# Side-chain swaps in an antibody Fv directed at a WD40 domain-containing protein

A site that mixes charged and nonpolar side chains across strands and loops poses a chemical dilemma. A binder gains by excluding water from nonpolar surface, but pays for each polar group that it buries without a partner. The site considered here belonged to an anaphase-promoting complex subunit 4 WD40 domain-containing protein from rosids, and the binder was an antibody Fv of 224 residues.

Target sequence: MIVPKMSPPKAGHGWDVESVDWHPTKALLVSGGKDSLIKLWDAKSGRELCSIHGHKNVVLCVKWNQNGNWVLTASKDQIIKLYDIRAMKELQSFRGHQKDVTC

Starting design: VH: EVQLQQSGAELVKPGASVKLSCTASGFSLTEILLHWVKQRPEKGLEWIGRILPEDGDTKYDPKFQDKATITADTSSNTAYLQLSSLTSEDTAVYYCAGSEFFRIQYWGQGTTLTVSS VL: DIQMTQSPASLSASVGETVTITCRASGNNGYYLAWYQQKQGKSPQLLVYNFYYLEDGVPSRFSGSGSGTQYSLKINSLQPEDFGSYYCQHFSWPKVTFGGGTKLEIK

Predicted structure:
Amino acid sequence: MIVPKMSPPKAGHGWDVESVDWHPTKALLVSGGKDSLIKLWDAKSGRELCSIHGHKNVVLCVKWNQNGNWVLTASKDQIIKLYDIRAMKELQSFRGHQKDVTC
Amino acid sequence: EVQLQQSGAELVKPGASVKLSCTASGFSLTEILLHWVKQRPEKGLEWIGRILPEDGDTKYDPKFQDKATITADTSSNTAYLQLSSLTSEDTAVYYCAGSEFFRIQYWGQGTTLTVSS
Amino acid sequence: DIQMTQSPASLSASVGETVTITCRASGNNGYYLAWYQQKQGKSPQLLVYNFYYLEDGVPSRFSGSGSGTQYSLKINSLQPEDFGSYYCQHFSWPKVTFGGGTKLEIK
């Protein structure tokens, strides 16, 4: 029997965190990093709620909309995505240049 | 008290349709993503699909896409599962379940549907 | 599409024993994995969310572990109330997938 490797699953970004944003009304965070992942966090417990594998390169920016239902993400893969987090739904995907994307 | 309350047991004939209901109490249905799950006797759980009640957006497992229709009425705080062209394969317990983001933490008590001639 | 292979399908154990139930995802890492307990005639109840975290009120004798595509639910020192069925659940946009289940019976 092979014992599973003891590490927290994605206990954080595997590389530098590039962007974080607080949910406008809930104790939630979204983050993006050099590991190309987008993560949601429970701010009270510090626990990771999920990871989104939506980009192929560094996630440069993550941002909630005003009502906290959507997350905008931008990456060095030259893609900007808009997610409806409640529905777990990609709403839009745009191609752009990474130098045009700022937080 | 936070609950998902489901409609009562149904006995229906093959070929008919049925509409099951799931009413939220103690919270607004718009606060969750609402799922429907099938469980036949001696079988596991099968995800049918889900709805975002606020805008009516739905997603189905392909095996249920021609069988099931999920709707929600936010004014009555109720979600519905309609099953069409019923066969004996549709005999099961049907659960509604609610999630915040990924955590499916609210479950209804289940509704038993029996399809029998 | 992600398929979940859960094993064993059934398991007999005595009170006080430790058991492990495994779940394997086909090929893809999902966004989320959870474990549910279902007692005879009852609705499923969430035990473990996002791989490792216990839902509030779940005894510490339950634990989730795993990495990559293989995950386990461990139940230390089984109690009489632990007998029932267990399901893993994976979420990979946009689909929820349950494992086939494990029936845990008293020996």
């Amino acid at each position: 029997m092979i014992v599973p490797k003891m590490s927290p699953p994605k206990a954080g970004h595997g590389w530098d965190v590039e962007s974080v944003d607080w949910h406008p009304t809930k104790a939630l965070l979204v983050s993006g990093g050099k590991d190309s992942l987008i993560k949601l966090w429970d701010a009270k417990s510090g626990r990771e709620l999920c990871s989104i594998h939506g980009h192929k390169n560094v996630v440069l920016c993550v941002k909630w909309n005003q009502n906290g239902n959507w997350v905008l993400t931008a990456s060095k893969d030259q893609i900007i995505k808009l997610y409806d987090i409640r529905a777990m739904k990609e709403l839009q995907s745009f191609r752009g240049h990474q130098k045009d994307v700022t937080c | 008290e936070v609950q998902l309350q489901q409609s009562g047991a149904e006995l229906v004939k093959p070929g008919a349709s049925v509409k099951l209901s799931c009413t939220a109490s103690g919270f607004s249905l718009t606060e969750i993503l609402l799922h429907w799950v099938k469980q036949r006797p001696e079988k596991g759980l099968e995800w049918i699909g889900r709805i975002l009640p606020e805008d009516g957006d739905t997603k189905y497992d392909p095996k249920f896409q021609d069988k099931a229709t999920i709707t929600a009425d936010t004014s009555s705080n109720t979600a519905y599962l309609q099953l069409s062209s019923l066969t004996s394969e549709d005999t099961a317990v049907y659960y509604c379940a609610g999630s915040e983001f990924f955590r499916i933490q609210y479950w209804g008590q289940g509704t038993t549907l029996t399809v029998s001639s | 599409d992600i398929q979940m292979t859960q094993s064993p399908a059934s398991l007999s154990a005595s009170v006080g024993e430790t058991v492990t139930i495994t779940c394997r995802a086909s090929g893809n890492n999902g966004y989320y994995l959870a474990w549910y307990q279902q007692k005879q005639g009852k609705s499923p109840q969430l035990l473990v969310y996002n791989f490792y975290y216990l839902e509030d009120g779940v005894p510490s004798r339950f634990s989730g572990s795993g990495s990559g595509t293989q995950y386990s639910l461990k139940i230390n020192s089984l109690q009489p109330e632990d007998f029932g069925s267990y399901y893993c659940q994976h979420f990979s946009w946009p689909k929820v997938t349950f494992g086939g289940g494990t029936k845990l019976e008293i020996k």

All structures and binding effects were computed, and none was measured experimentally. Binder residues are labelled VH or VL and numbered sequentially along each chain. Each round applied one or more swaps to the working design, meaning the best design up to that point. The starting design had no reliably predicted position on the target, so its contacts could not be assigned.

## Round 1: E to Q at VH position 100

The swap of E to Q at position 100, in CDR-H3, replaced a carboxylate of unknown contacts with a neutral amide. In its presence, predicted binding to the target appeared diminished. The variant could not be placed reliably either, leaving the cause open, and VH E100 was retained.

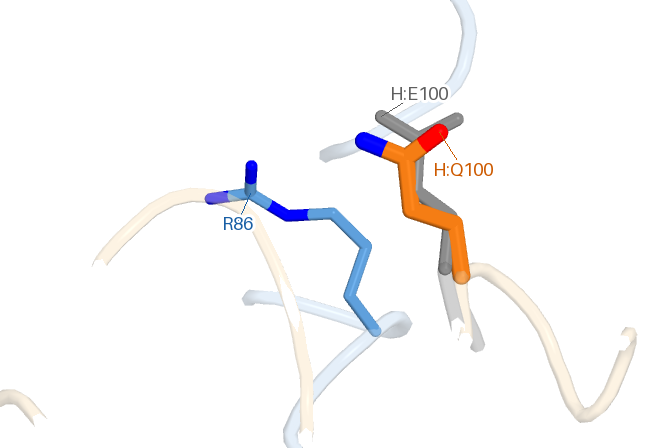
The E to Q swap at VH position 100 is shown with target R86, with the old side chain in gray, the new one in orange and the target in blue. Each close-up shows one of several predicted models, with close polar atoms joined by dashes; the text counts only contacts that most of the models share.

## Round 2: N to Y at VL position 50

In CDR-L2, N to Y at position 50 exchanged a small amide, with no assigned partner, for a bulky phenol. According to the prediction, this made the binder worse at holding the target. No dependable binding geometry emerged to explain why, and the swap was dropped.

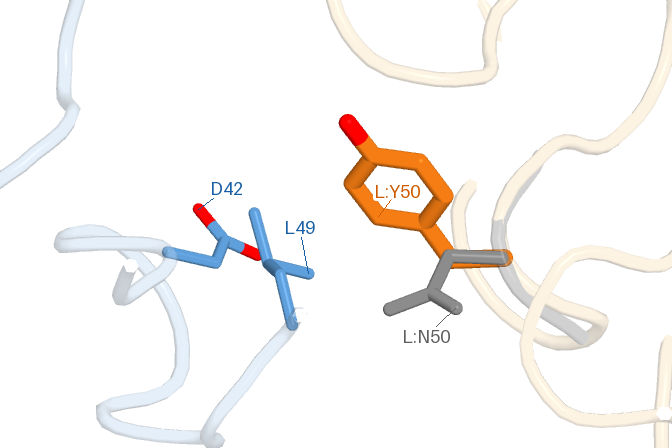
The N to Y swap at VL position 50 is shown with target D42 and L49.

## Round 3: L to F at VH position 33

The swap of L to F at position 33 put an aromatic ring into CDR-H1, where the leucine's contacts were undefined. The modelled interaction with the target suffered. The complex remained too uncertain to show how the ring was accommodated, and VH L33 stayed.

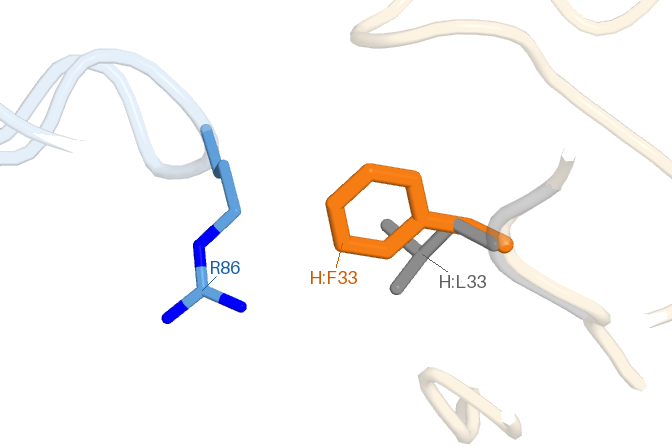
The L to F swap at VH position 33 is shown with target R86.

## Round 4: D to N at VH position 57 and Y to F at VL position 31

D to N at position 57 removed a charge from CDR-H2, while Y to F at position 31 removed a hydroxyl from CDR-L1. Neither original residue had known partners. Given both swaps, the variant was expected to fall short of the working design in binding. Its placement was unresolved, the loss could not be assigned to either swap, and both were discarded.

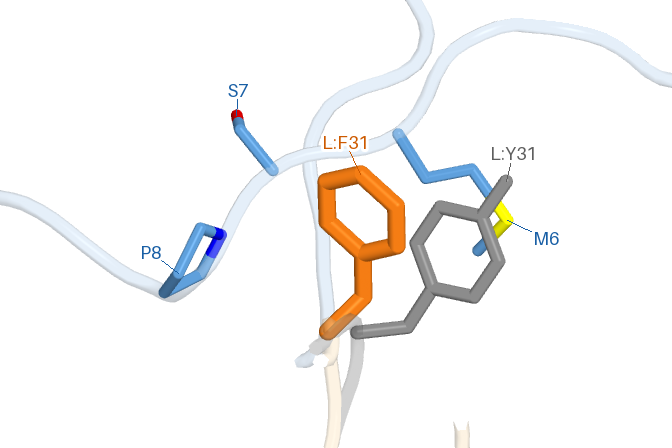
The Y to F swap at VL position 31 is shown with target M6, S7 and P8.

## Round 5: N to G at VL position 50

N to G at position 50 deleted the CDR-L2 amide, still without assigned contacts, and allowed the backbone more freedom. With glycine present, computed binding appeared weaker. There was again no trustworthy complex to interpret, and the starting sequence remained the working design.

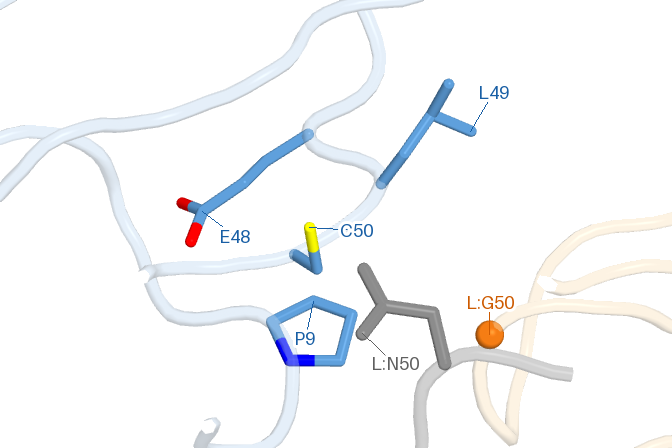
The N to G swap at VL position 50 is shown with target P9, E48, L49 and C50.

## Round 6: D to T at VH position 55 and F to L at VH position 102

D to T at position 55 removed an acid from CDR-H2, and F to L at position 102 replaced a CDR-H3 ring with a smaller aliphatic group. The contacts of both original residues were unknown. The pair was predicted to make the binder better at holding the target.

The Fv now adopted a defined position. VH L102 rested against target C50 and M88, while VH T55 only grazed target R86. Leucine may have fitted these nonpolar, sulfur-containing side chains better than phenylalanine, but the lost charge could also have mattered, and neither swap was tested alone. Both were carried forward.

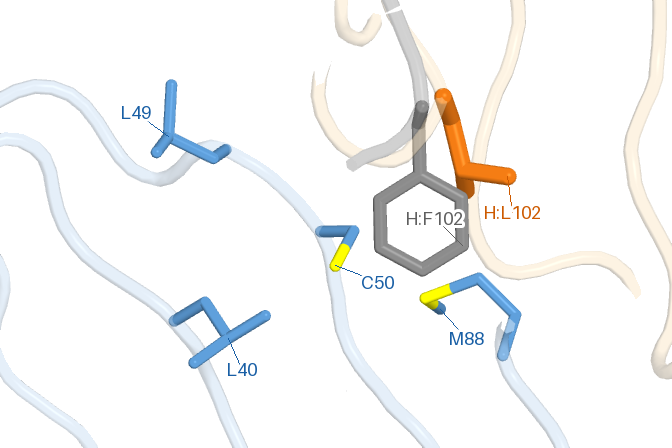
The F to L swap at VH position 102 is shown with target L40, L49, C50 and M88.

## Round 7: L to I at VH position 102

L to I at position 102 moved the branch point of the CDR-H3 side chain that lay against target C50 and M88. The predicted interaction suffered severely, and the Fv could no longer be placed with confidence. Because these isomers are similarly hydrophobic, shape was the likely cause: branching next to the backbone may have disturbed the loop or its packing. VH L102 was kept.

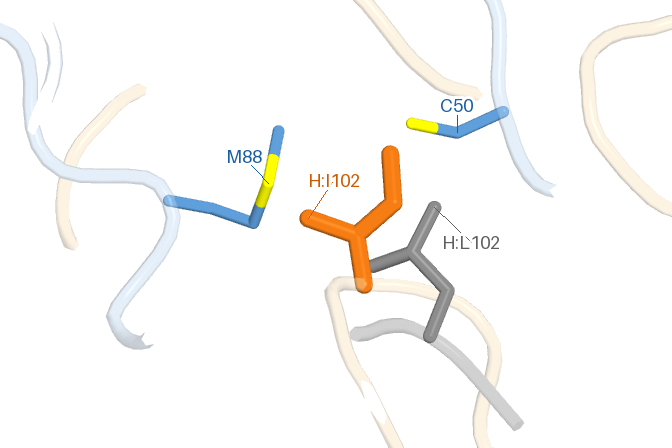
The L to I swap at VH position 102 is shown with target C50 and M88.

## Round 8: E to R at VH position 54

E to R at position 54 reversed the charge of a CDR-H2 residue that formed a salt bridge with target R86. Given this swap, the variant was expected to bind far less well than the working design. It had no reliable binding geometry, plausibly because attraction to target R86 had become repulsion. The swap was rejected.

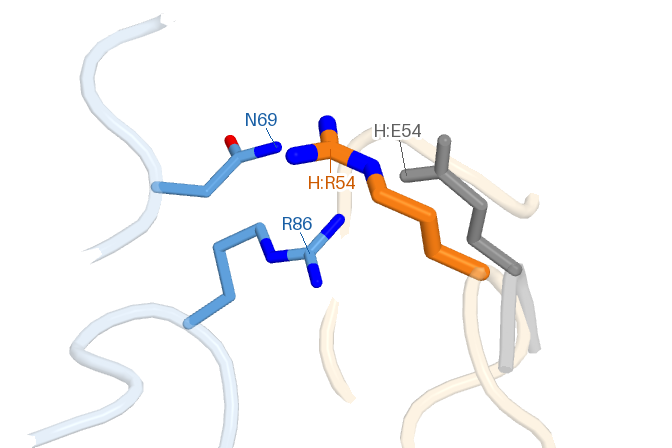
The E to R swap at VH position 54 is shown with target N69 and R86.

## Round 9: E to S at VH position 54

E to S at position 54 replaced the same partner of target R86 with a small, neutral hydroxyl group. In the presence of serine, predicted binding appeared greatly diminished, and no defined complex was obtained. Since serine introduced no repulsion, losing the salt bridge was probably costly in itself. The working design was unchanged.

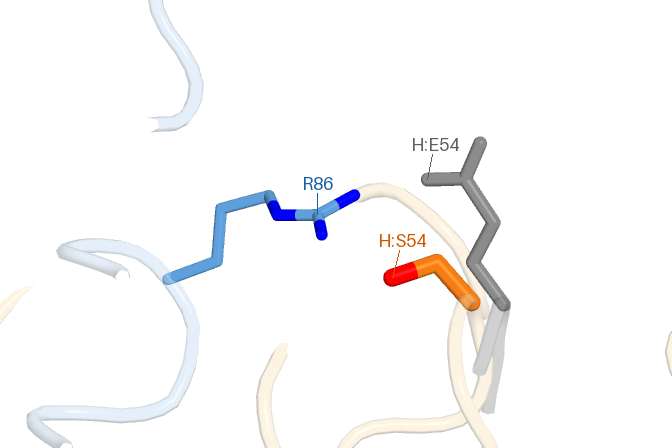
The E to S swap at VH position 54 is shown with target R86.

## Round 10: Y to W at VL position 31

Y to W at position 31 enlarged a CDR-L1 residue that lay against target L37, S51 and H53 and hydrogen-bonded to that histidine. According to the prediction, the binder became worse at holding the target. The new contacts could not be determined, although the missing hydroxyl or the wider indole might have been responsible. VL Y31 was retained.

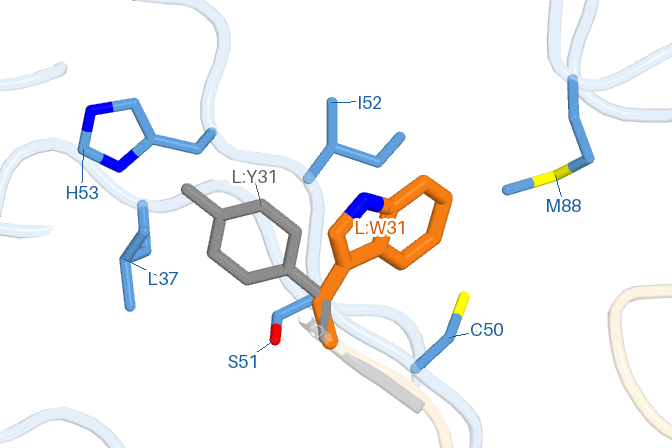
The Y to W swap at VL position 31 is shown with target residues including L37, S51 and H53.

## Round 11: E to D at VH position 54

E to D at position 54 shortened the acid paired with target R86 by one methylene group. The modelled interaction benefited greatly, and the variant became the working design.

VH D54 preserved the salt bridge while the Fv shifted on the target. VH T30 gained backbone hydrogen bonds with target N69 and R86, and VH L33 came to rest against target R86. In exchange, VH R50 lost its packing and hydrogen bond with target A87, and VH L102 left target C50. Together with the arginine and serine results, this suggested that the position needed a negative charge, and that a shorter acid drew neighbouring CDR-H1 closer to the target.

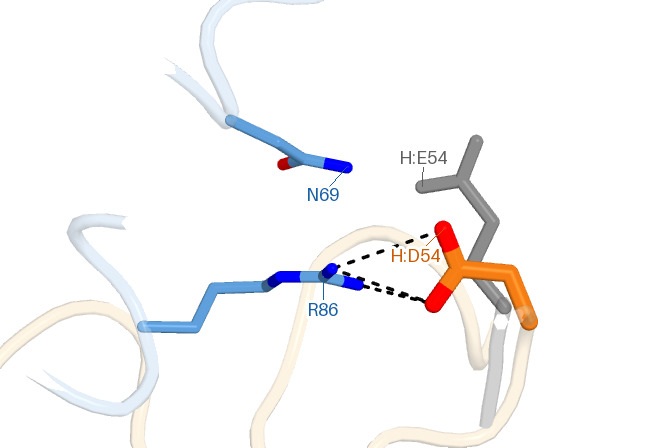
The E to D swap at VH position 54 is shown with target N69 and R86.

## Round 12: I to Y at VH position 32 and L to D at VH position 33

I to Y at position 32 and L to D at position 33 altered adjacent CDR-H1 residues. The isoleucine had marginal contact with target R86, whereas the leucine lay against target R86 and A87. Given the pair, binding was expected to fall far short of the working design's.

The variant had no dependable placement. An acid near an arginine might seem attractive, but here it may have sacrificed useful nonpolar packing. The bulkier tyrosine could equally have distorted the loop. Neither swap was kept.

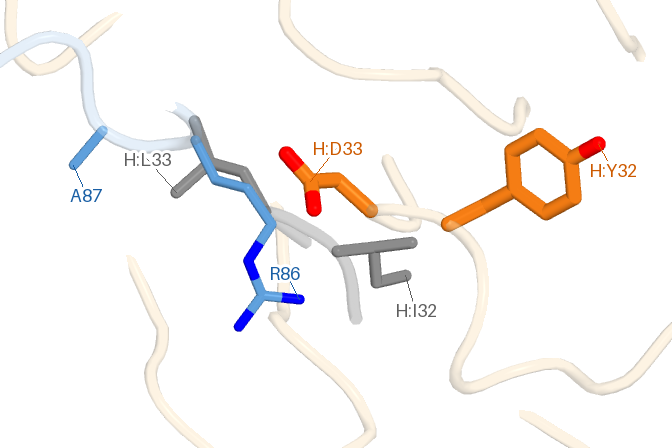
The I to Y swap at VH position 32 and the L to D swap at VH position 33 are shown with target R86 and A87.

## Round 13: F to A at VL position 51

F to A at position 51 removed a CDR-L2 ring that sat against target P8 and P9. In the presence of alanine, predicted binding appeared enhanced, and the swap was carried forward.

VL A51 made no persistent contact with the target. However, VH L102 and VL Y53 both gained packing against target L49, and VL Y31 reached target P8, while VL W93 lost contact with target A87. The benefit therefore seemed indirect: the ring may have kept other residues from settling onto the surface.

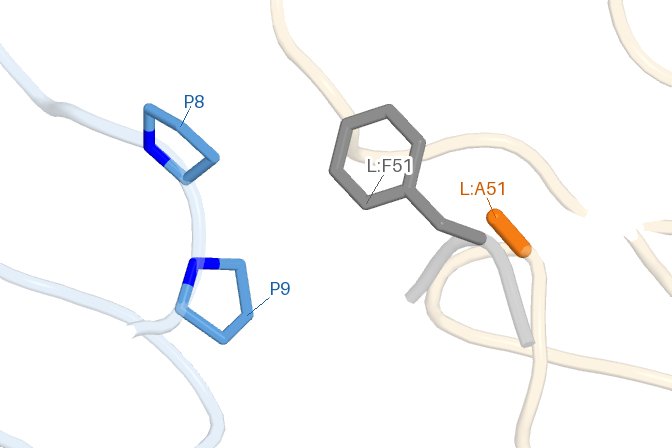
The F to A swap at VL position 51 is shown with target P8 and P9.

## Round 14: E to D at VH position 31

E to D at position 31 shortened a CDR-H1 acid that only brushed target K26, N69 and R86. The binder was predicted to be about as good at holding the target as before. VH D31 remained in glancing contact with target N69 and R86, so length probably mattered little for an acid without a salt bridge. VH E31 stayed.

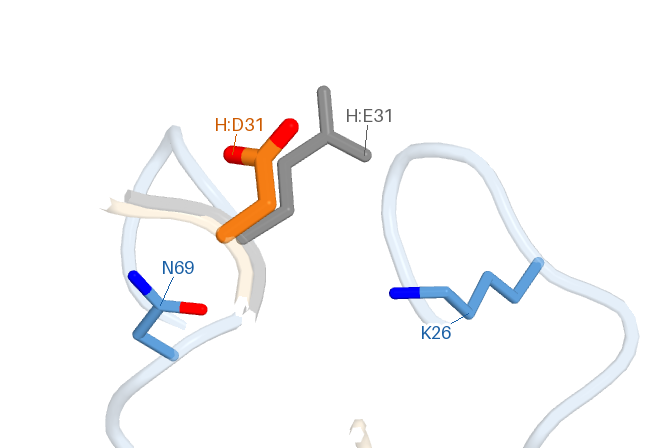
The E to D swap at VH position 31 is shown with target K26 and N69.

## Round 15: N to G at VL position 50

N to G at position 50 recurred, now in a design where the asparagine hydrogen-bonded to the backbone of target L49. The computed interaction suffered.

Glycine had no lasting target contact. VL Y53 also lost its hydrogen bond to the backbone of target E48 and its packing against target L49, although VL W93 regained target A87. The asparagine probably anchored CDR-L2 along this strand, a role compatible with the earlier losses for both tyrosine and glycine. VL N50 was retained.

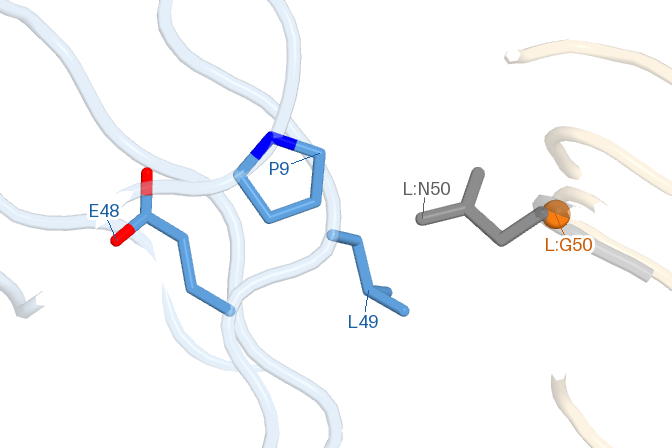
The N to G swap at VL position 50 is shown with target P9, E48 and L49.

## Round 16: I to D at VH position 32 and Y to E at VL position 53

I to D at position 32 and Y to E at position 53 added acids to CDR-H1 and CDR-L2, respectively. The isoleucine had grazed target R86, while the tyrosine had covered target R47 and L49 and hydrogen-bonded to the backbone of target E48. Given these swaps, the variant was expected to bind far more weakly than the working design.

VH D32 still only skimmed target R86, and VL E53 lay against target S45, close to the like charge of target D42. The Fv shifted, breaking contacts of VH T30, L33 and L52 with target N69, A87 and D84, respectively. New contacts, including VH F101 with target L28 and VL N50 with target D42, evidently did not compensate. Lost aromatic packing and charge repulsion were plausible causes, but the VH swap could have contributed. Both were discarded.

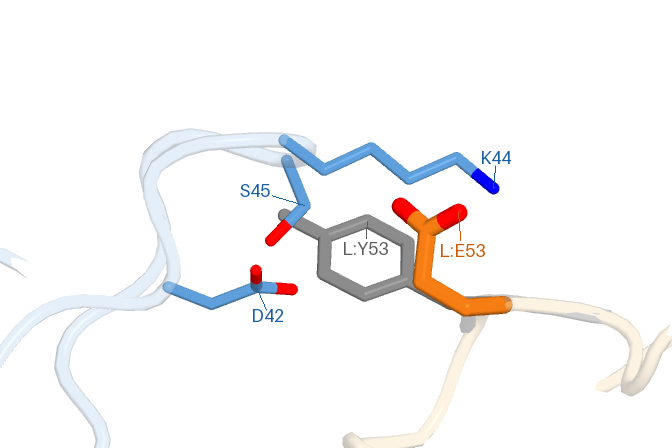
The Y to E swap at VL position 53 is shown with target D42, K44 and S45.

## Round 17: E to S at VH position 31 and L to D at VL position 54

E to S at position 31 removed the CDR-H1 acid that brushed target K26, N69 and R86. L to D at position 54 added an acid to CDR-L2, where the leucine scarcely reached target R47. With both present, predicted binding appeared essentially unaffected.

VH S31 kept the same light contacts. VL D54 formed a backbone hydrogen bond with target R47, and VL Y31 gained a hydrogen bond to the backbone of target L49. These bonds may merely have replaced bonds to water, or the swaps may have offset each other. Neither was adopted.

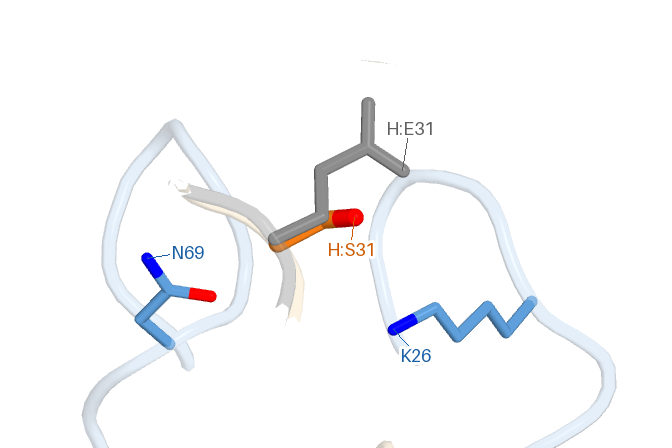
The E to S swap at VH position 31 is shown with target K26 and N69.

## The resulting design and the target's preferences

The best design overall came from round 13. It carried E to D at position 54, D to T at position 55 and F to L at position 102 in VH, with F to A at position 51 in VL. Its predicted binding was far better than that of the starting design, although confidence in the modelled interface was only moderate.

Final design: VH: EVQLQQSGAELVKPGASVKLSCTASGFSLTEILLHWVKQRPEKGLEWIGRILPDTGDTKYDPKFQDKATITADTSSNTAYLQLSSLTSEDTAVYYCAGSEFLRIQYWGQGTTLTVSS VL: DIQMTQSPASLSASVGETVTITCRASGNNGYYLAWYQQKQGKSPQLLVYNAYYLEDGVPSRFSGSGSGTQYSLKINSLQPEDFGSYYCQHFSWPKVTFGGGTKLEIK

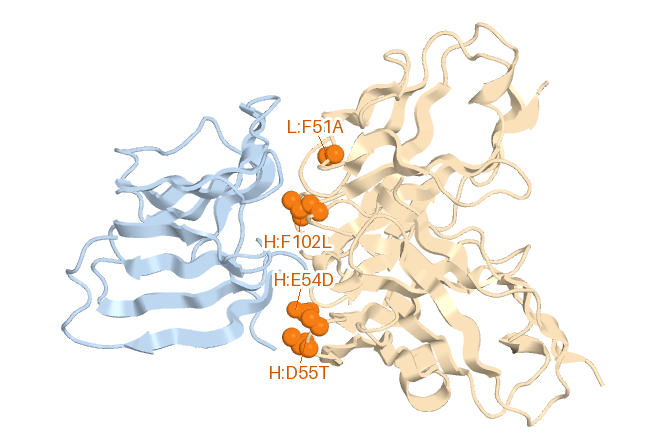
The whole final complex is shown with the target in pale blue, the binder in pale orange and the side chains that differ from the start as orange spheres.

The predictions favored acids placed precisely against the target's basic residues. The clearest case was VH position 54 opposite target R86, where aspartate far surpassed glutamate, and glutamate far surpassed serine and arginine. Backbone hydrogen bonds from VH T30 and aliphatic packing from VH L33 and L52 surrounded this pair. VH D57 and E100 formed further salt bridges with target K89 and K26, respectively.

The target's nonpolar surface was best matched by hydrophobic side chains of suitable shape. VH F101 covered target L40, L49, C50, I85 and M88, while VH position 102 met target L49 with a leucine that had been strongly preferred to isoleucine. VL Y31, Y32, W93 and P94 lay along the target's N-terminal segment. Along the target strand from R47 to L49, the modelled interface used hydrogen bonds from VL Y49, the small amide of VL N50 and VL Y53, and benefited from a small residue at VL position 51.

The predictions argued against neutralizing or reversing the salt-bridging acids, enlarging VH L33, VL Y31 or VL N50, and removing the VL N50 side chain. Acids in place of the packing residues VH L33 and VL Y53 were also disfavored, although each was tested only alongside another swap. Overall, they favored a short acid at target R86, closely fitted nonpolar groups around target L49 and M88, and hydrogen bonds to the target's exposed backbone.